# Nanobody design against Sphingomonas energy transducer TonB

Target sequence (possibly one domain of the protein): PAPPAPPAPPAPPAPPTVSKAAGLRGNPGQYFGPDAYPPSAQREGAEGRVSAKLSIGTDGRVTDCSILSSSGNRALDDATCRISKARVRFTPAQDAAGNPIASSYTLNIRWQLPQE

Starting nanobody (both chains are numbered sequentially): QVQLVESGGGLVQAGGSLRLSCAASGLEFPPPAMGWFRQAPGKEREFVAAIYWDGRAEYADSVKGRFTISRDNSKNTQYLQMNSLKPEDTAVYYCAAPTEITVGGPPEFDYWGQGTQVTVSS

Predicted structure:
Amino acid sequence: PAPPAPPAPPAPPAPPTVSKAAGLRGNPGQYFGPDAYPPSAQREGAEGRVSAKLSIGTDGRVTDCSILSSSGNRALDDATCRISKARVRFTPAQDAAGNPIASSYTLNIRWQLPQE
Amino acid sequence: QVQLVESGGGLVQAGGSLRLSCAASGLEFPPPAMGWFRQAPGKEREFVAAIYWDGRAEYADSVKGRFTISRDNSKNTQYLQMNSLKPEDTAVYYCAAPTEITVGGPPEFDYWGQGTQVTVSS
Repeated sequence: PAPPAPPAPPAPPAPPTVSKAAGLRGNPGQYFGPDAYPPSAQREGAEGRVSAKLSIGTDGRVTDCSILSSSGNRALDDATCRISKARVRFTPAQDAAGNPIASSYTLNIRWQLPQE
Repeated sequence: QVQLVESGGGLVQAGGSLRLSCAASGLEFPPPAMGWFRQAPGKEREFVAAIYWDGRAEYADSVKGRFTISRDNSKNTQYLQMNSLKPEDTAVYYCAAPTEITVGGPPEFDYWGQGTQVTVSS
């Protein structure tokens, strides 16, 4: 007789139900002000738009940052993630019971050199 | 594609109230700010109110104390509660949102709704 088939692997756990989305805290200009421009990008005259996915922990801190759409300049992309991880804070997302839960947020940055 | 859809406009007598809604789709909610602007016939579009991503609100002087902006992040919707309406409030009201943070330059409201008419009769 054939041996019994192995049991199916367990289903992955369901994600928590989000009742309240994460909210950015503070003034974004404090973190992405004019002094945020990387000096190498400024010297090259580099500009561009970055779209980054931020992972937000239950304490509202950015735990990870991945580039969804590059500016075309590595210094600008790196600065977007570095500043997000170091300085940007959130009110964390909540489930229906009000418990903080992990979540994500898409951050869009336009790097624009000052006009004369 | 980002869409902002206003609703709740209409005809109301002076002293009355209306609540405008703006449902957003295609953008990460909340954006850095959401706002209301209005344009009366023959006039330039003017700022009415904004709610920022930390929940703080800002109002034009002409509407302070009468209008209240609020936001429901679970429904991707902002609201403008308009009380003690005056004929001078008659305008097309537009919902607006910036979707990006600008480094090196001023923020801009990049996306606009089609508008909802508010008419206040005397």

All structures and binding effects here are computed rather than measured, and they may be mistaken.

## p.Trp53Tyr/p.Thr102Val/p.Gly105Pro

The binder is changed by p.Trp53Tyr/p.Thr102Val/p.Gly105Pro, and predicted binding suffers. In the starting design, Trp53 in CDR2 lies along the target loop from Leu24 to Pro28. In CDR3, Thr102 rests on target Arg110 and Gly105 grazes target Gln112. The candidate has no reliable pose. Proline may restrict CDR3, but no swap can be singled out.

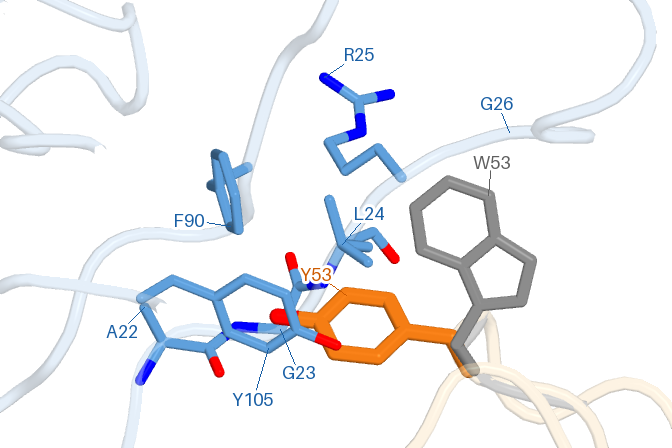
p.Trp53Tyr near target Ala22 to Gly26, with the candidate overlaid on the earlier pose (old side chain gray, new orange, target blue). In every panel, a dashed line is a polar contact in that particular model; the discussion ignores those that don't recur across predictions.

## p.Trp53Asp/p.Thr102Trp

The binder bearing p.Trp53Asp/p.Thr102Trp is predicted to engage the target less tightly than the running best does. Aspartate replaces the broad ring covering the target loop with a small charged group, while tryptophan adds bulk beside target Arg110. Either could be disruptive, but the placement is too uncertain to tell.

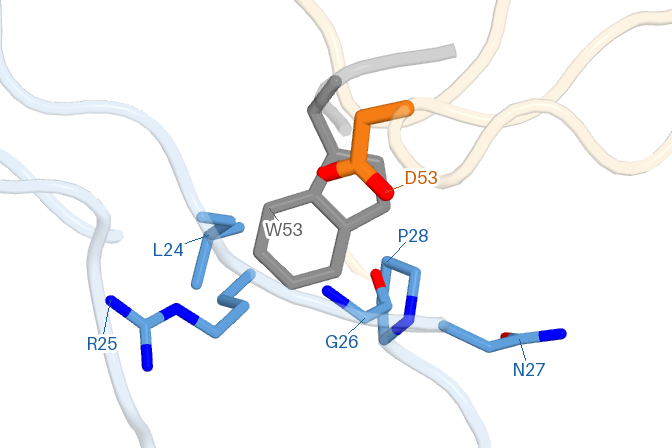
p.Trp53Asp beside target Leu24 to Pro28.

## p.Glu100Asp/p.Val103Tyr

With p.Glu100Asp/p.Val103Tyr, modelled binding deteriorates. In CDR3, Glu100 forms a salt bridge with target Arg49, and Val103 sits against target Phe32 and Trp111. Aspartate shortens the acid's reach and tyrosine needs more room, though without a dependable pose neither explanation can be checked.

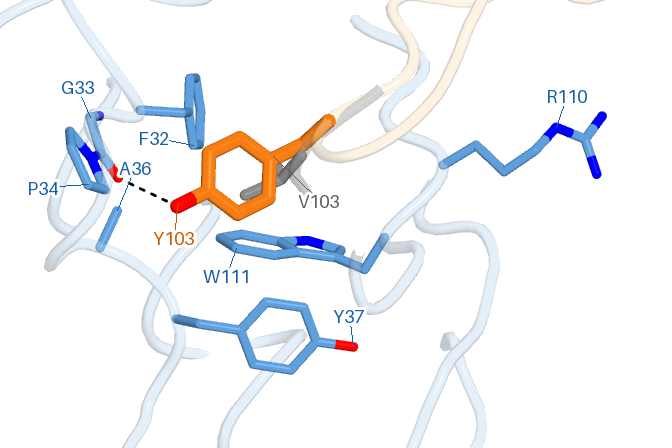
p.Val103Tyr near target Phe32, Tyr37 and Trp111.

## p.Trp53His

The swap p.Trp53His has essentially no net effect on predicted binding. Histidine gives up tryptophan's contacts with target Asn27 and Pro28, but keeps the hydrogen bond to the target Gly26 backbone and adds one to that of Leu24. Polar bonding may offset the lost surface. The starting design remains the running best.

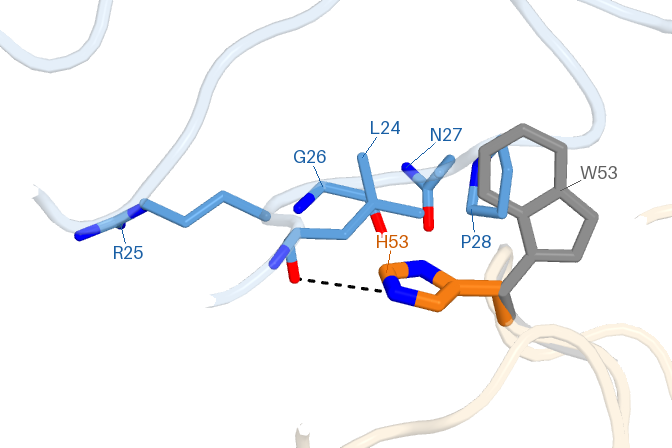
p.Trp53His beside target Leu24 to Pro28, with the old binder overlaid on the new pose.

## p.Val103Phe

The binder bearing p.Val103Phe is expected to hold the target less tightly than the running best, and cannot be placed with confidence. Val103 both packs against the target and pairs its backbone with target Arg110 and Gln112. A larger side chain may disturb that pairing, even if it is suitably hydrophobic.

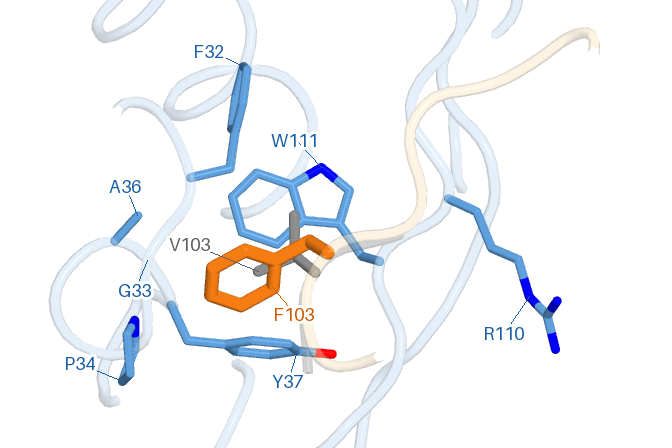
p.Val103Phe near target Phe32, Tyr37 and Trp111.

## p.Phe29Ser/p.Thr102Val

With p.Phe29Ser/p.Thr102Val, computed binding improves. In CDR1, Phe29 only brushes target Ala21, whereas serine meets target Tyr105 and hydrogen-bonds to the Thr106 backbone. Binder Pro30 settles onto target Ala21 and Tyr105, suggesting a better-seated loop. Val102 touches target Gln112 as well as Arg110, although binder Val103 loses its backbone bond to Gln112. Both swaps carry forward and share the credit.

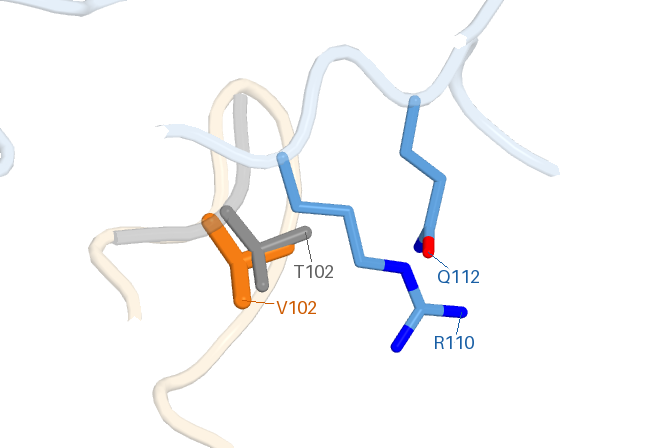
p.Thr102Val beside target Arg110 and Gln112.

## p.Trp53Tyr/p.Val102Ile

The binder is changed by p.Trp53Tyr/p.Val102Ile, and predicted binding strengthens. Trp53 by now lies along target Ala21 to Leu24. Tyrosine hydrogen-bonds to the target Ala21 backbone and packs against Gly23 and Thr91. Ile102 keeps valine's partners, perhaps covering them more fully. Both swaps are kept, so the earlier setback involving Tyr53 probably reflects its context.

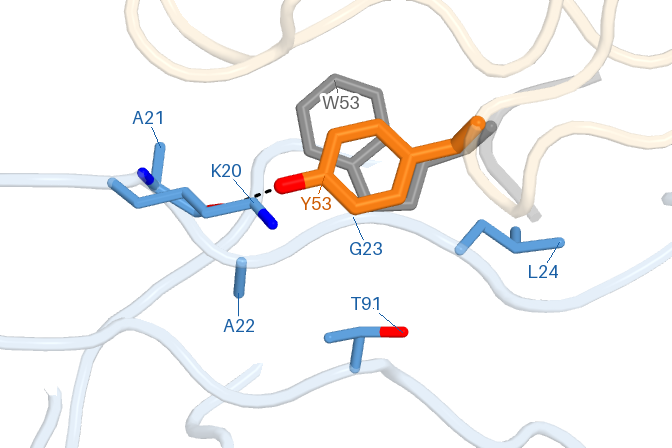
p.Trp53Tyr near target Ala21, Gly23 and Thr91.

## p.Ser29Val/p.Arg56Lys/p.Ile102Val

The binder bearing p.Ser29Val/p.Arg56Lys/p.Ile102Val is predicted to bind less tightly than the running best. Valine at 29 still touches target Tyr105 but has no hydroxyl, and the bond to the Thr106 backbone disappears. Binder Glu28 also loses its bond to Thr106. In CDR2, Lys56 drops a marginal contact, while position 102 keeps its partners, so CDR1 is the likeliest source of the loss.

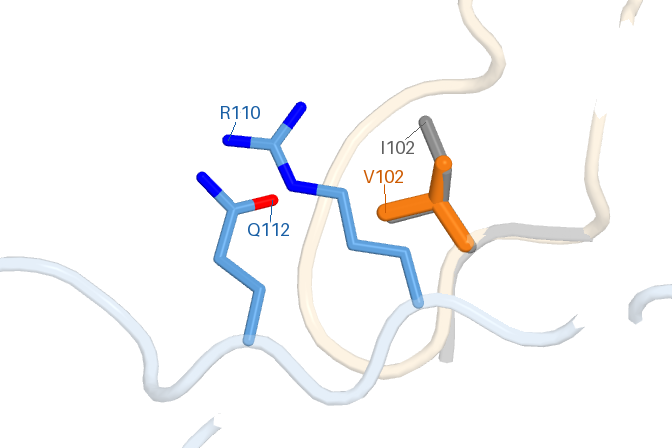
p.Ile102Val beside target Arg110 and Gln112.

## p.Glu28Phe/p.Ile102Asp

With p.Glu28Phe/p.Ile102Asp, modelled binding deteriorates sharply. Phenylalanine cannot make glutamate's hydrogen bond to target Thr106, and neighbouring Ser29 loses its bond too. Asp102 gains a salt bridge with target Arg110 but leaves Gln112. An exposed ion pair may be poor compensation for lost packing and a loosened CDR1.

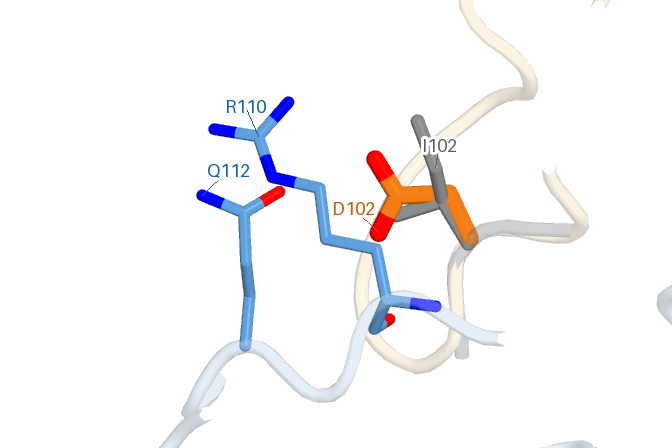
p.Ile102Asp beside target Arg110 and Gln112.

## p.Pro32Leu

The swap p.Pro32Leu in CDR1 impairs predicted binding. Leucine touches target Pro28 just as proline does, but binder Pro30, Tyr53 and framework Asn73 lose contact with target Tyr105, Thr91 and Lys20, respectively. Proline's rigid ring probably holds the loop in a shape that positions other residues.

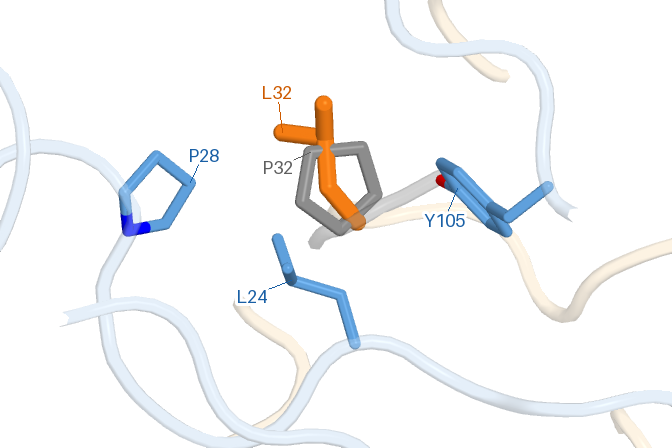
p.Pro32Leu near target Leu24, Pro28 and Tyr105.

## p.Tyr52Val

The binder bearing p.Tyr52Val is expected to engage the target more tightly, and it becomes the running best. Tyr52 in CDR2 packs against target Asn27 and Pro28, whereas valine only skims Gly26 to Pro28. The contacts do not explain the gain, though the smaller side chain may ease crowding.

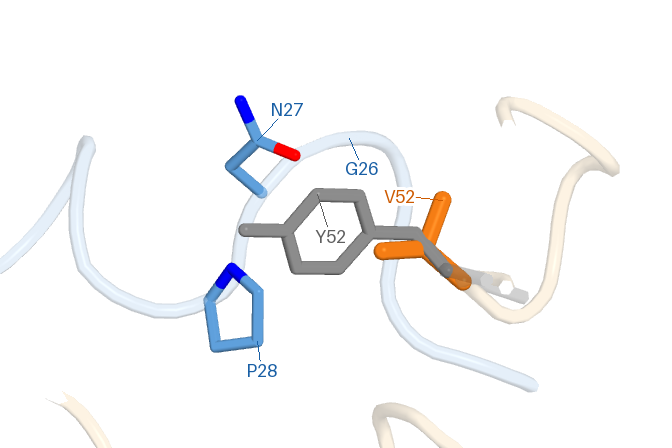
p.Tyr52Val beside target Gly26, Asn27 and Pro28.

## p.Ile101Gly

With p.Ile101Gly in CDR3, computed binding falls steeply. Glycine preserves the backbone hydrogen bonds to target Asn108 and Arg110, but isoleucine's packing against target Pro28, Phe32 and Ile109 vanishes. Backbone pairing alone appears insufficient: this hydrophobic patch is left uncovered, and glycine may also make the loop more flexible.

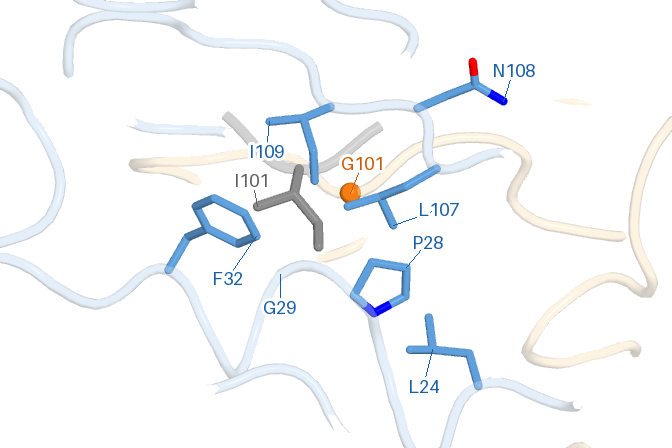
p.Ile101Gly among target Leu24, Pro28, Phe32 and Ile109.

## p.Glu28Thr/p.Ala33Leu/p.Pro98Ala

The binder is changed by p.Glu28Thr/p.Ala33Leu/p.Pro98Ala, and predicted binding is enhanced. Thr28 packs against target Thr106 in place of glutamate's hydrogen bond. Positions 33 in CDR1 and 98 in CDR3 have no lasting target contact before or after, but may shape the loops. Binder Val52 now packs against target Pro28, Ile101 reaches target Leu24, and Val103 regains its backbone bond to target Gln112. The swaps carry forward together.

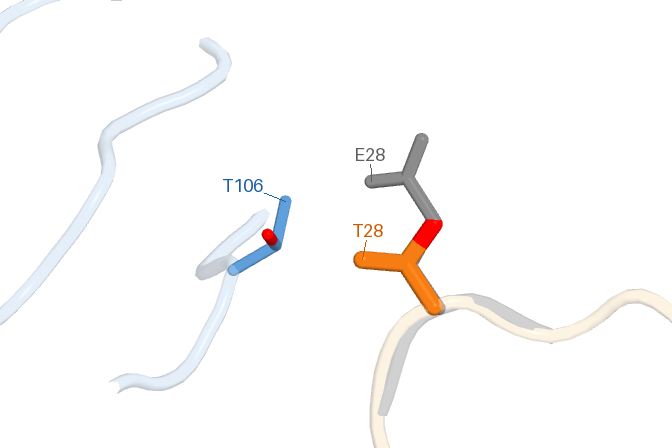
p.Glu28Thr beside target Thr106.

## p.Ser29Asn/p.Tyr53Lys/p.Val103Leu

The binder bearing p.Ser29Asn/p.Tyr53Lys/p.Val103Leu is predicted to bind far less tightly than the running best. The swaps alter Ser29's hydrogen-bonding group at target Thr106, remove the Tyr53 ring from target Ala22, Gly23 and Thr91, and enlarge the side chain facing target Phe32. No trustworthy pose emerges, so their effects cannot be separated.

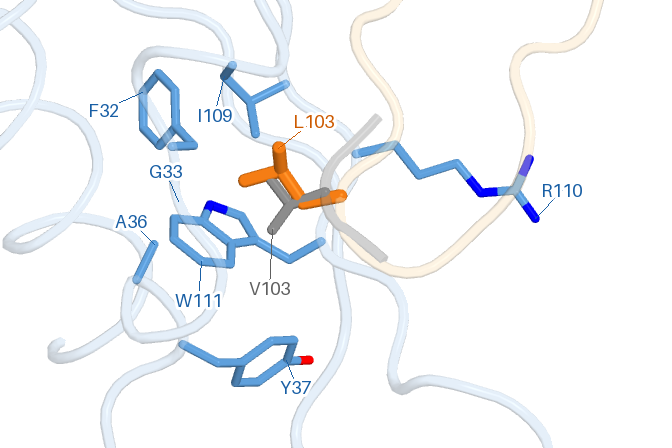
p.Val103Leu near target Phe32, Tyr37 and Trp111.

## p.Tyr53Ser/p.Arg56Thr/p.Val103Tyr

With p.Tyr53Ser/p.Arg56Thr/p.Val103Tyr, modelled binding deteriorates greatly. Ser53 bonds to the target Leu24 backbone but abandons Ala21, Ala22 and Thr91, while Thr56 has no stable contact. Tyr103 spreads toward target Pro34, Ala36 and Tyr37, yet loses the backbone bond to Gln112. Its wider footprint apparently cannot make up for these losses.

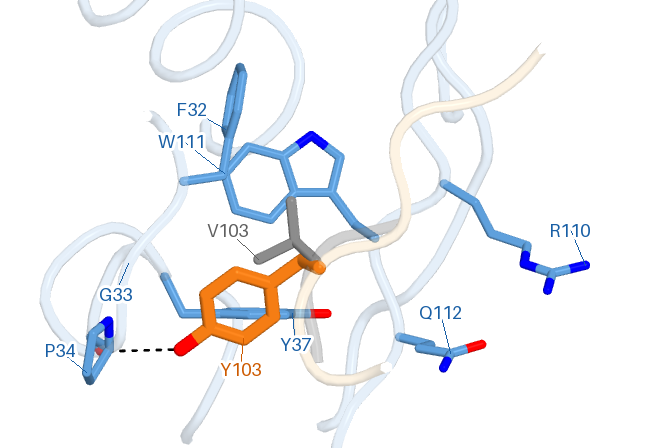
p.Val103Tyr among target Phe32, Pro34, Tyr37 and Trp111.

## p.Pro30Ser/p.Tyr53Trp

The binder is changed by p.Pro30Ser/p.Tyr53Trp, and predicted binding weakens. Ser30 retains the backbone hydrogen bond to target Tyr105 but loses proline's packing against Ala21 and Tyr105. Trp53 still meets target Gly23 and Thr91, without tyrosine's bond to Ala21. Both swaps loosen the hold around target Ala21, which may explain the result.

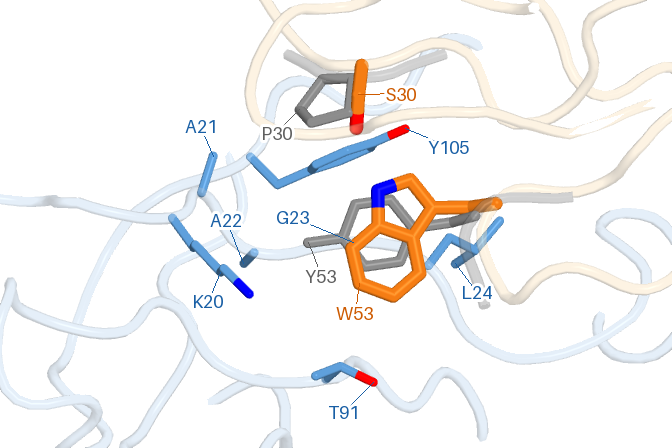
p.Pro30Ser/p.Tyr53Trp near target Ala21, Gly23, Thr91 and Tyr105.

## p.Asp54Lys

The binder bearing p.Asp54Lys is expected to engage the target less tightly than the running best. Asp54 in CDR2 hydrogen-bonds to the target Gly26 backbone, while lysine makes only glancing contacts. Its side chain cannot accept a hydrogen bond, and its positive charge may sit poorly near target Arg25.

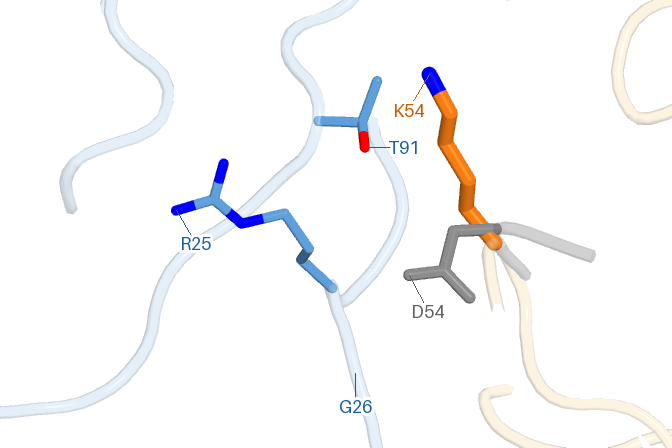
p.Asp54Lys near target Arg25, Gly26 and Thr91.

## p.Leu33Ala/p.Tyr53Trp

With p.Leu33Ala/p.Tyr53Trp, computed binding declines. The pose shifts, and Trp53 bonds to the backbone of target Gly23 and Leu24 instead of Ala21. Binder Pro32 and Val52 leave target Pro28, and Thr28 leaves target Thr106. Position 33 still makes no steady contact, so the shift could stem from lost internal support, the larger ring, or both.

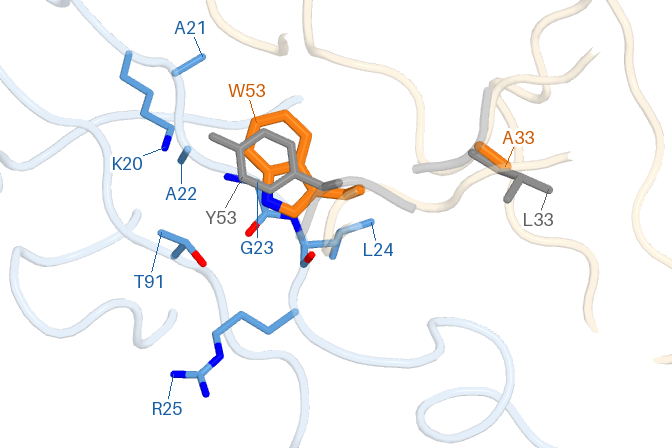
p.Leu33Ala/p.Tyr53Trp with target Lys20 to Arg25 and Thr91.

## p.Pro32Ile/p.Asp54Thr/p.Glu100Arg

The binder is changed by p.Pro32Ile/p.Asp54Thr/p.Glu100Arg, and predicted binding is heavily impaired. Glu100 forms salt bridges with target Arg49 and Arg110, whereas arginine loses them and brings a like charge close to Arg49. Thr54 touches target Arg25 but drops the Gly26 bond, and Ile32 keeps proline's partners without its rigidity. Repulsion is a plausible cause, though the other swaps may contribute.

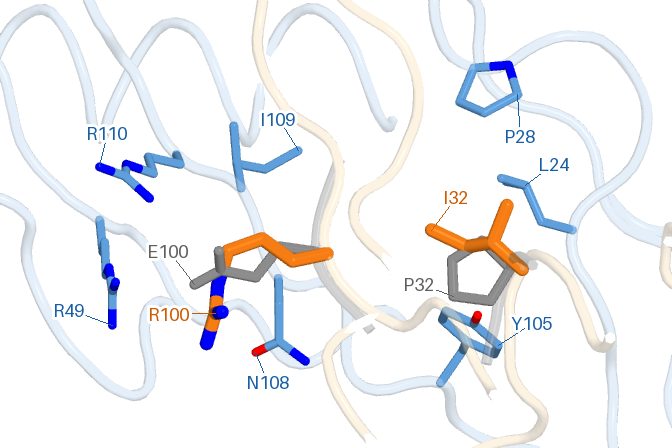
p.Pro32Ile/p.Glu100Arg near target Leu24, Pro28, Arg49 and Arg110.

## What the target wants from a binder

The best design overall carries p.Glu28Thr/p.Phe29Ser/p.Ala33Leu/p.Tyr52Val/p.Trp53Tyr/p.Pro98Ala/p.Thr102Ile. It has a confidently modelled interface and is predicted to bind far better than the starting nanobody.

Final sequence: QVQLVESGGGLVQAGGSLRLSCAASGLTSPPPLMGWFRQAPGKEREFVAAIVYDGRAEYADSVKGRFTISRDNSKNTQYLQMNSLKPEDTAVYYCAAATEIIVGGPPEFDYWGQGTQVTVSS

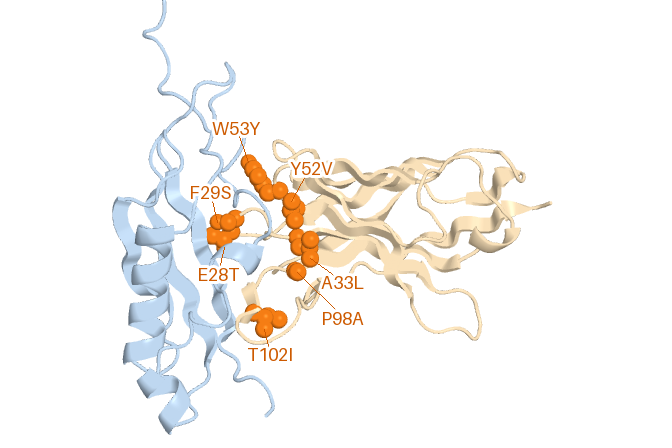
The final complex, with the target pale blue, the binder pale orange and side chains that differ from the start as orange spheres.

The predictions favor a CDR3 that pairs its backbone with the target strand from Asn108 toward Gln112. Binder position 101 needs a hydrophobic side chain such as isoleucine to cover target Leu24, Pro28, Phe32 and Ile109, and position 103 suits compact valine against Phe32 and Trp111. Glutamate at 100 complements target Arg49 and Arg110, while isoleucine at 102 lies against Arg110 and Gln112.

In CDR1, they favor small hydroxyl-bearing residues at 28 and 29 beside target Tyr105 and Thr106, with prolines at 30 and 32. In CDR2, they favor valine at 52, tyrosine at 53 and aspartate at 54, the last two bonding to the target loop's backbone. Leu33 and Ala98 may help indirectly, though neither is tested alone.

The computed results argue against stripping the side chain from 101, enlarging 103, replacing Pro30 or Pro32, and putting positive charge at 54 or 100. An added salt bridge or a broader footprint is no sure gain when existing packing and backbone bonds are lost with it.